Student: What surface does this nanobody cover?

Tutor: A patch of helices, strands and loops on a NimA-like FMN-containing flavoprotein from Bacillales. All structures and outcomes here are computed predictions, with no experiment behind them.

Student: The target sequence is: MYSSIRLKLRECTEESAIQHFLEHAEKGFLGLSADDTPYVVPLNFVWRENAIYFHGAAEGRKVDYMQRNARGCFTVSQSYGTLTSPVPAHIDTAYMSVMLFGRLSTVDTLEEATSVMQAMIDKYMPGFYNKPLAAQHLDKHRSSLGSRTMIYKLAVESMSAKSNALQDELLFHPGMTLQDQIAKKTL

The starting nanobody is: EVQLVESGGGLVQAGGSLRLSCAASGFSSFPIFTDWYRQAPGKQRVVVASINSMDKLTYSNSVKGRFTISRDNAKNTVYLQMNSLKPEDTAVYYCAALSFAPGSPTVKLYWGQGTQVTVSS

Here is the predicted structure of the unmutated complex.
Amino acid sequence: MYSSIRLKLRECTEESAIQHFLEHAEKGFLGLSADDTPYVVPLNFVWRENAIYFHGAAEGRKVDYMQRNARGCFTVSQSYGTLTSPVPAHIDTAYMSVMLFGRLSTVDTLEEATSVMQAMIDKYMPGFYNKPLAAQHLDKHRSSLGSRTMIYKLAVESMSAKSNALQDELLFHPGMTLQDQIAKKTL
Amino acid sequence: EVQLVESGGGLVQAGGSLRLSCAASGFSSFPIFTDWYRQAPGKQRVVVASINSMDKLTYSNSVKGRFTISRDNAKNTVYLQMNSLKPEDTAVYYCAALSFAPGSPTVKLYWGQGTQVTVSS
């Protein structure tokens, strides 16, 4: 199924546009499963070198699921508005979404963890610190509070992207009515 | 046809100011994002400022507090006001837009030709 979708998207969607979308998206949803039970969590993340990185506690329900099944699905979606129609069944949404499939692991090297945490700071708190994160500070923090904060990685094995174009003339705004659209067409 | 045209580059002394413009034409809708990138000689092209369709602004650490991105929807133009310029700001500056391709559900990243900014000491 997703290999057919992937081939279609490779024909329609530029790699650079997907990378730009993932770099700027603020939140995504990690899908996990263990013993036929699904579990979905919203996460802040960074996209780098064909991987999704996020941080979280060293223990908890998310970690339990990842330890029992390292396969994950990460979804990022953004709506650009509702596309109106005089026919309710034809109402649509302008959007872009990307689904990323792969395997989860813990980032074990201090160098990679420091780089990822710096990217997180730059993305979510730009300019808050006046100096780059020092590897010694991260190692010290992980040692004293290490069981509380970990860096996790989803190494992407496949992806699919889907989109529906924005059409300014159909875009819904609060206050817009069907009658106003009909009147606009007559003159 | 989609076109992004940068202007406003040039030579300026350290401490000076320049305002770059990115005029957009041929898009069927406002871009999802409009970004300013720069590429210094021998270096990778990097983003310095972005504005999205919801007027969320982001800046790289190296330009925050000195550069301001803004948009004029009536003119389909995005600006980069660059103040307190340093020799390290010397680069070719590019405008880029993430947008839907005309007549297509496909999203593309469009690029302008670039404008040279040179900051002398």

Numbering runs sequentially along each chain, not by an antibody scheme. What does the binder change S29N do in CDR1?

Tutor: S29 rests against target L166. The change is expected to hurt, so the start remains the incumbent, our best design so far. The mutant cannot be placed reliably, leaving no contacts to explain why.

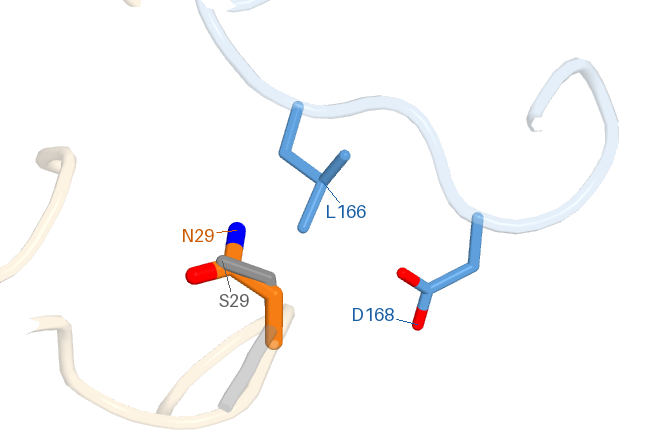
S29N near L166 and D168, with the old side chain gray, the new one orange and target residues blue. Here and below, any dashes link polar atoms that lie close in one sampled model; the text goes by what most predictions agree on, which may be fewer bonds.

Student: What about F30S/M54F?

Tutor: F30 grazes target L166 and D168, while M54 in CDR2 has no steady partner. The pair is expected to help and becomes the incumbent. S30 still only brushes that loop, but F54 lies against target Q78 and Y80. A ring covering that strand may outweigh contacts lost at binder D35, N61 and T106, though neither change is tested alone.

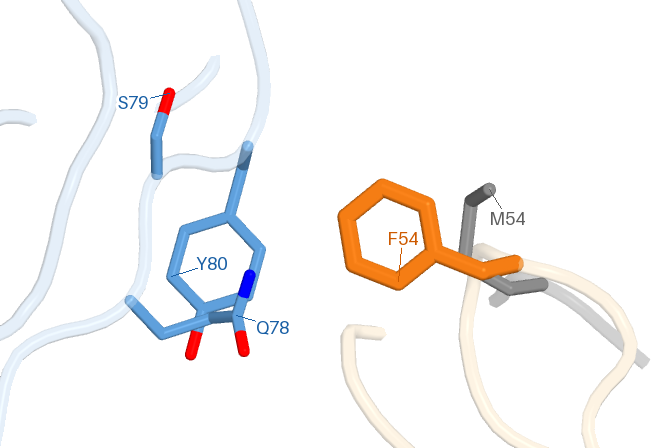
M54F beside target Q78, S79 and Y80.

Student: And D35S/P105S?

Tutor: D35 hydrogen-bonds to target H20, and the backbone of P105, in CDR3, to target S163. Together the changes are expected to hurt. Both bonds survive and S105 adds contact with target N164, so the contacts don't explain the setback.

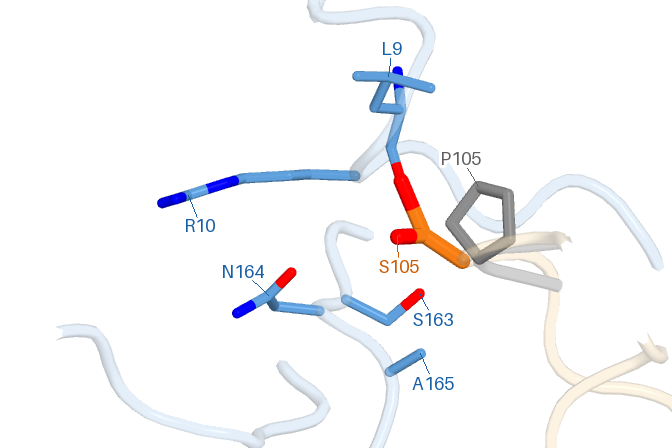
P105S near target S163, N164 and A165.

Student: How does I32L fare?

Tutor: I32, in CDR1, leans on target Y80. Leucine is expected to help and is carried forward. It touches the same tyrosine, while binder F100 loses its contact there. Perhaps leucine's different branching fits the ring better.

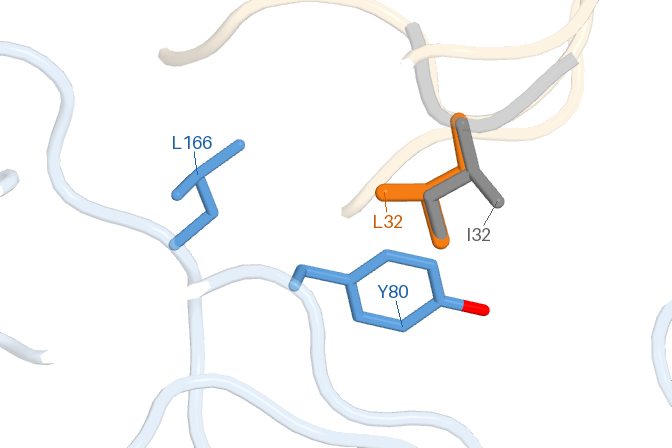
I32L with target Y80 and L166.

Student: What happens with S29Y/S30R?

Tutor: S29 touches target L166, and in the incumbent S30 hydrogen-bonds to target D168 through both backbone and side chain. This mutant is expected to hurt. Y29 spreads over target A165, L166 and Q167, and R30 meets L166, but the D168 bonds disappear. Those may matter more than the added surface.

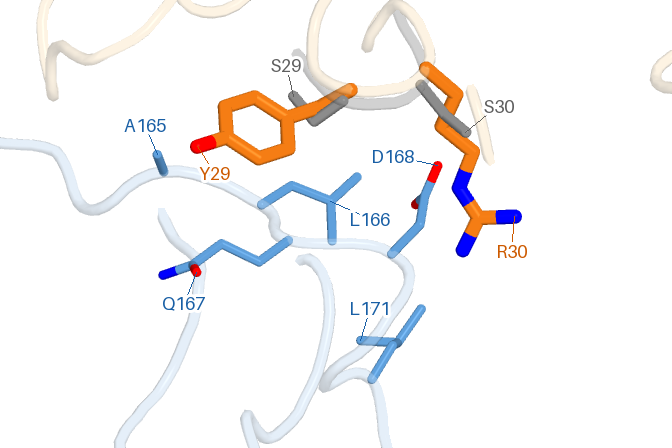
S29Y/S30R along target A165, L166, Q167 and D168.

Student: And S53F/L109N?

Tutor: S53 in CDR2 hardly reaches target Y80. L109 in CDR3 sits against target S16 and H20, its backbone bonding to E14. Little difference is expected, and the incumbent stays. F53 gains contact with target Y80 and L166, whereas N109 keeps only the backbone bond, so a gain may cancel a loss.

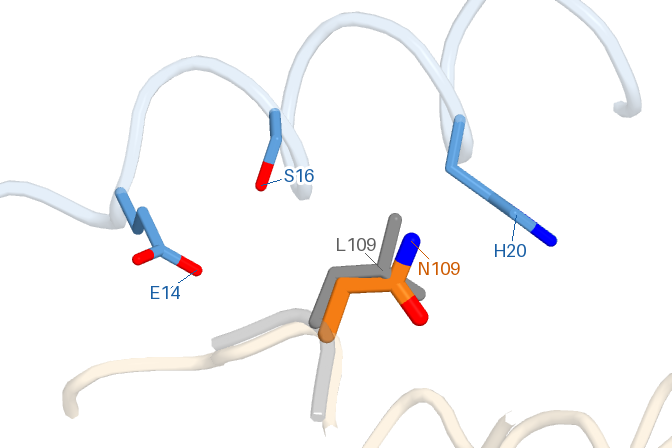
L109N beside target E14, S16 and H20.

Student: What does F100L/T106L do?

Tutor: Both are in CDR3. F100 lies along target N164, A165 and L166, while T106 touches target C12 and bonds to its backbone. The pair is expected to hurt badly, and no dependable binding position emerges. Losing the broad ring, the hydroxyl or both could be responsible.

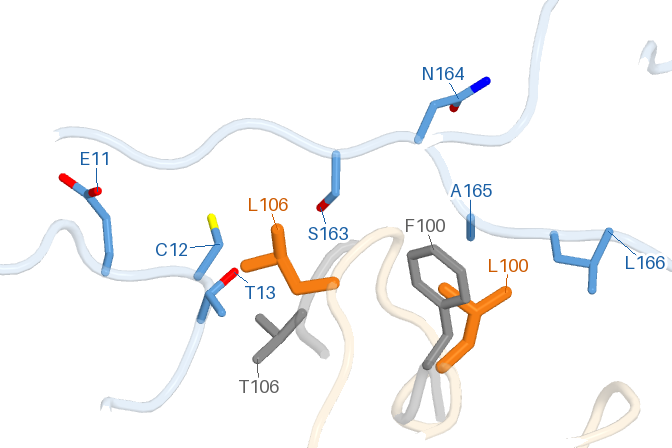
F100L/T106L laid onto the earlier design's pose, near target E11 to T13 and S163 to L166.

Student: How about D35S/F100P?

Tutor: D35 touches and bonds to target H20, and F100 covers target N164 to L166. These changes are expected to hurt greatly too, again leaving the placement uncertain. Both heavy losses remove F100, suggesting that its ring matters, but D35S also appears in an earlier losing mutant.

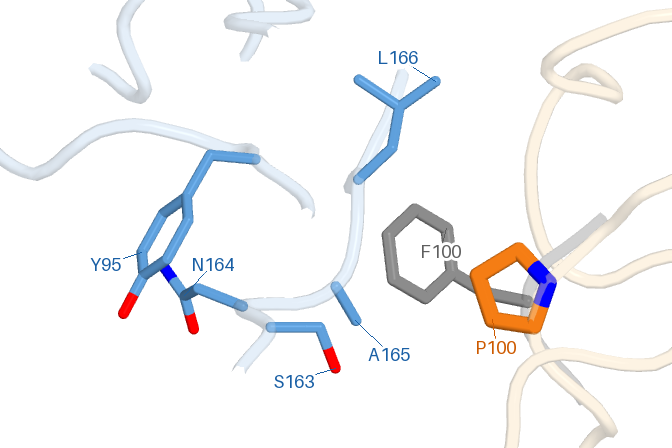
F100P laid onto the earlier design's pose, near target Y95 and S163 to L166.

Student: And S99A/P105N?

Tutor: S99 in CDR3 makes no lasting target contact, and P105 has its backbone bond to target S163. This combination is expected to help, giving a new incumbent. N105 keeps that bond, touches target N164 and bonds to the backbone of A165. Binder S29 also gains a bond to target L166's backbone, and binder F100 reaches target S163. The amide plausibly suits this exposed backbone, although A99, still without a partner, could contribute by shaping the loop.

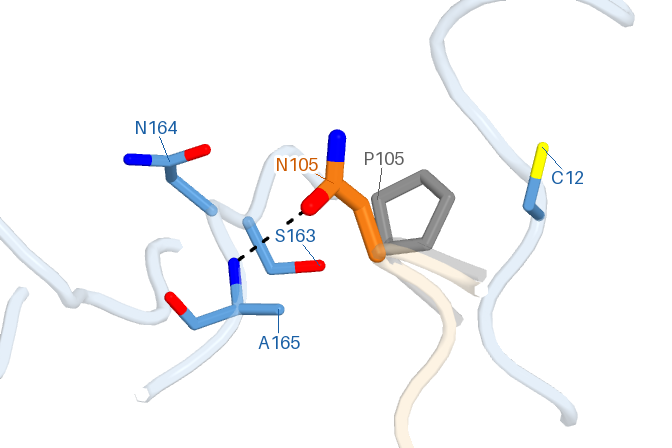
P105N with target C12, S163, N164 and A165.

Student: What comes of F33K?

Tutor: F33, in CDR1, presses on H20 and H24 of a target helix. Lysine is expected to hurt. It reaches both histidines, but binder F54 loses target Y80. A flexible, charged chain probably fits this spot less well than a nonpolar one.

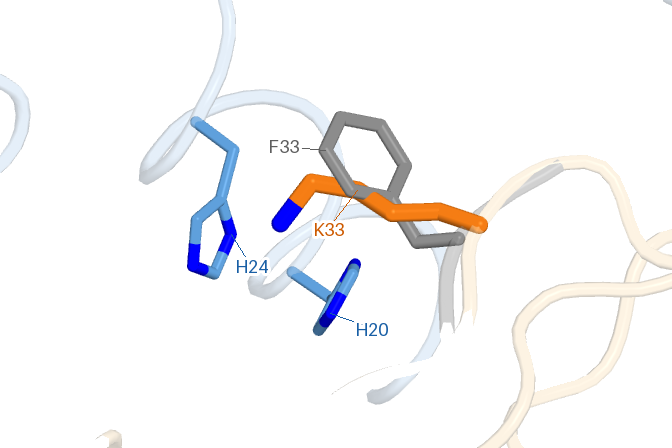
F33K against target H20 and H24.

Student: And S50Y/S53I?

Tutor: These CDR2 serines only skim the target, S50 at H24 and S53 at Y80. Replacing them is expected to help, and both changes join the incumbent. Y50 now rests on H24 and I53 on Y80, while binder D35 gains a bond to H24. Larger side chains seem to fill gaps, though the credit cannot be divided.

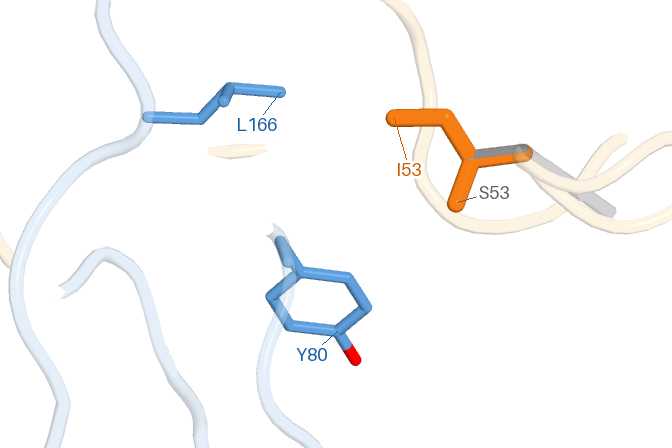
S53I near target Y80 and L166.

Student: What about F33L/K108Y?

Tutor: F33 contacts the two target histidines, and K108 in CDR3 lies against target E14. The mutant is expected to hurt. Both new residues keep those partners, but binder F54 loses target Q78. The cost might come from removing the ring, or the positive charge beside a glutamate.

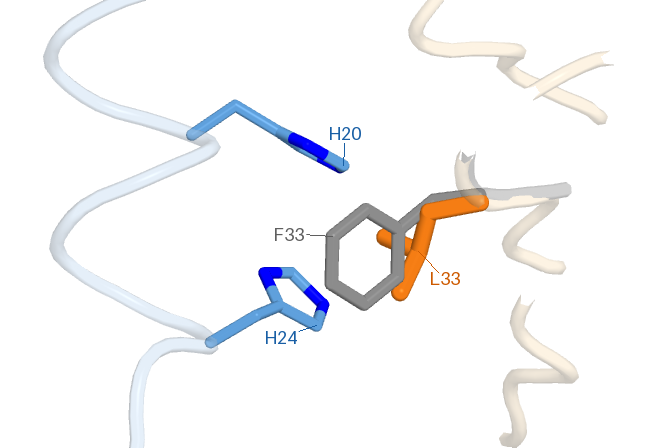
F33L beside target H20 and H24.

Student: How does F33M/L109I compare?

Tutor: F33 meets target H20 and H24, and L109 meets target S16 and H20. This pair is also expected to hurt. Those contacts persist, while binder F54 again loses target Q78. Both changes stay nonpolar, so shape may be the issue.

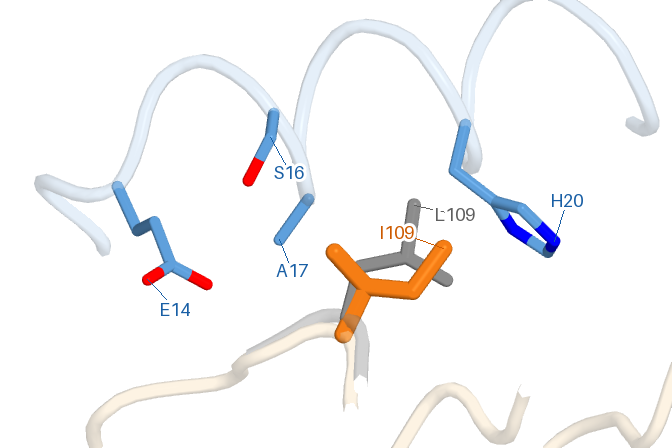
L109I with target E14, S16, A17 and H20.

Student: And S29N/T106E?

Tutor: S29 touches target L166, and T106 lies along target E11, C12 and T13. The result is expected to be about neutral, so the incumbent holds. N29 bonds to the L166 backbone and E106 to T13, but binder S30 loses its bonds to target D168, possibly an even trade. Since S29N alone is unfavorable in the starting design, its effect may depend on the surrounding sequence.

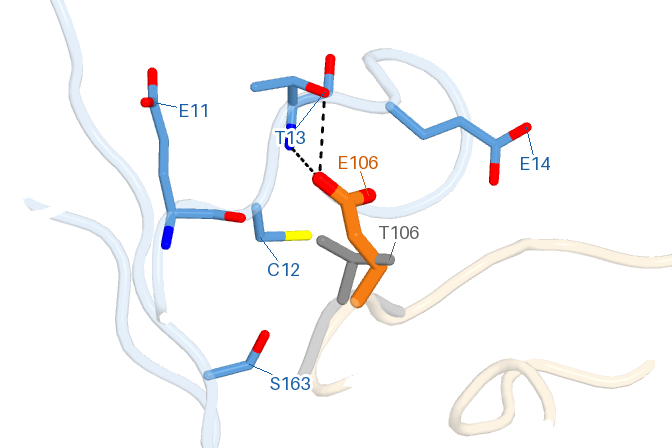
T106E near target E11, C12, T13 and E14.

Student: What does F33V/T106N give?

Tutor: F33 covers target H20 and H24, and T106 covers target E11 to T13. The pair is expected neither to help nor to hurt, and is not kept. V33 retains only H20, N106 makes just glancing contact, and binder F54 loses target Q78. The contacts don't explain this tolerance, but a ring at binder position 33 is apparently not essential.

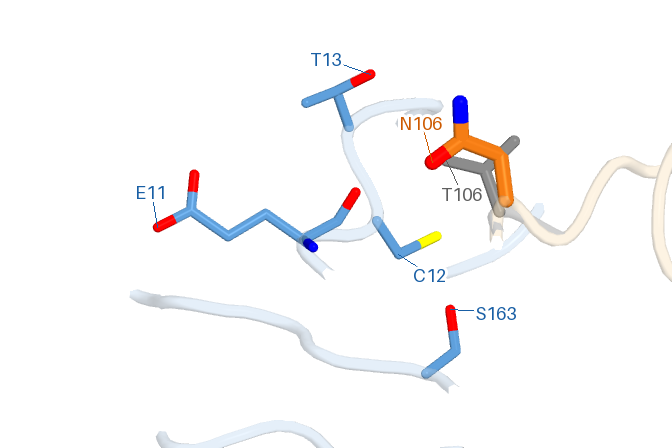
T106N near target E11, C12, T13 and S163.

Student: Which design ranks highest overall?

Tutor: The one carrying F30S/I32L/S50Y/S53I/M54F/S99A/P105N. It is predicted to be far better than the start, with a confidently modelled interface.

Its sequence is: EVQLVESGGGLVQAGGSLRLSCAASGFSSSPLFTDWYRQAPGKQRVVVAYINIFDKLTYSNSVKGRFTISRDNAKNTVYLQMNSLKPEDTAVYYCAALAFAPGSNTVKLYWGQGTQVTVSS

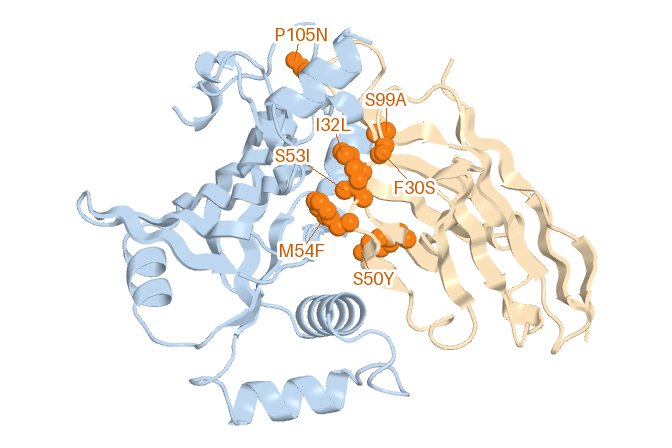
The whole final complex, with the target pale blue, the binder pale orange and side chains that differ from the start as orange spheres.

Student: So what does this target want from a binder?

Tutor: The predictions favor nonpolar side chains around target Y80, supplied by binder L32, I53 and F54. Along the target helix bearing H20 and H24, they favor packing from binder F33, Y50, L98 and L109, with D35 providing hydrogen bonds. Target S163 to D168 suits a ring at binder position 100, flanked by compact hydrogen-bonding residues, N105 and S30. Binder K56 pairs with target E26, though no mutant tests it.

They argue against lysine at binder position 33, bulky residues at 29 and 30 together and, most strongly, the combinations that replace F100. Extra contact alone is a poor guide, especially when existing hydrogen bonds or packing are given up for it.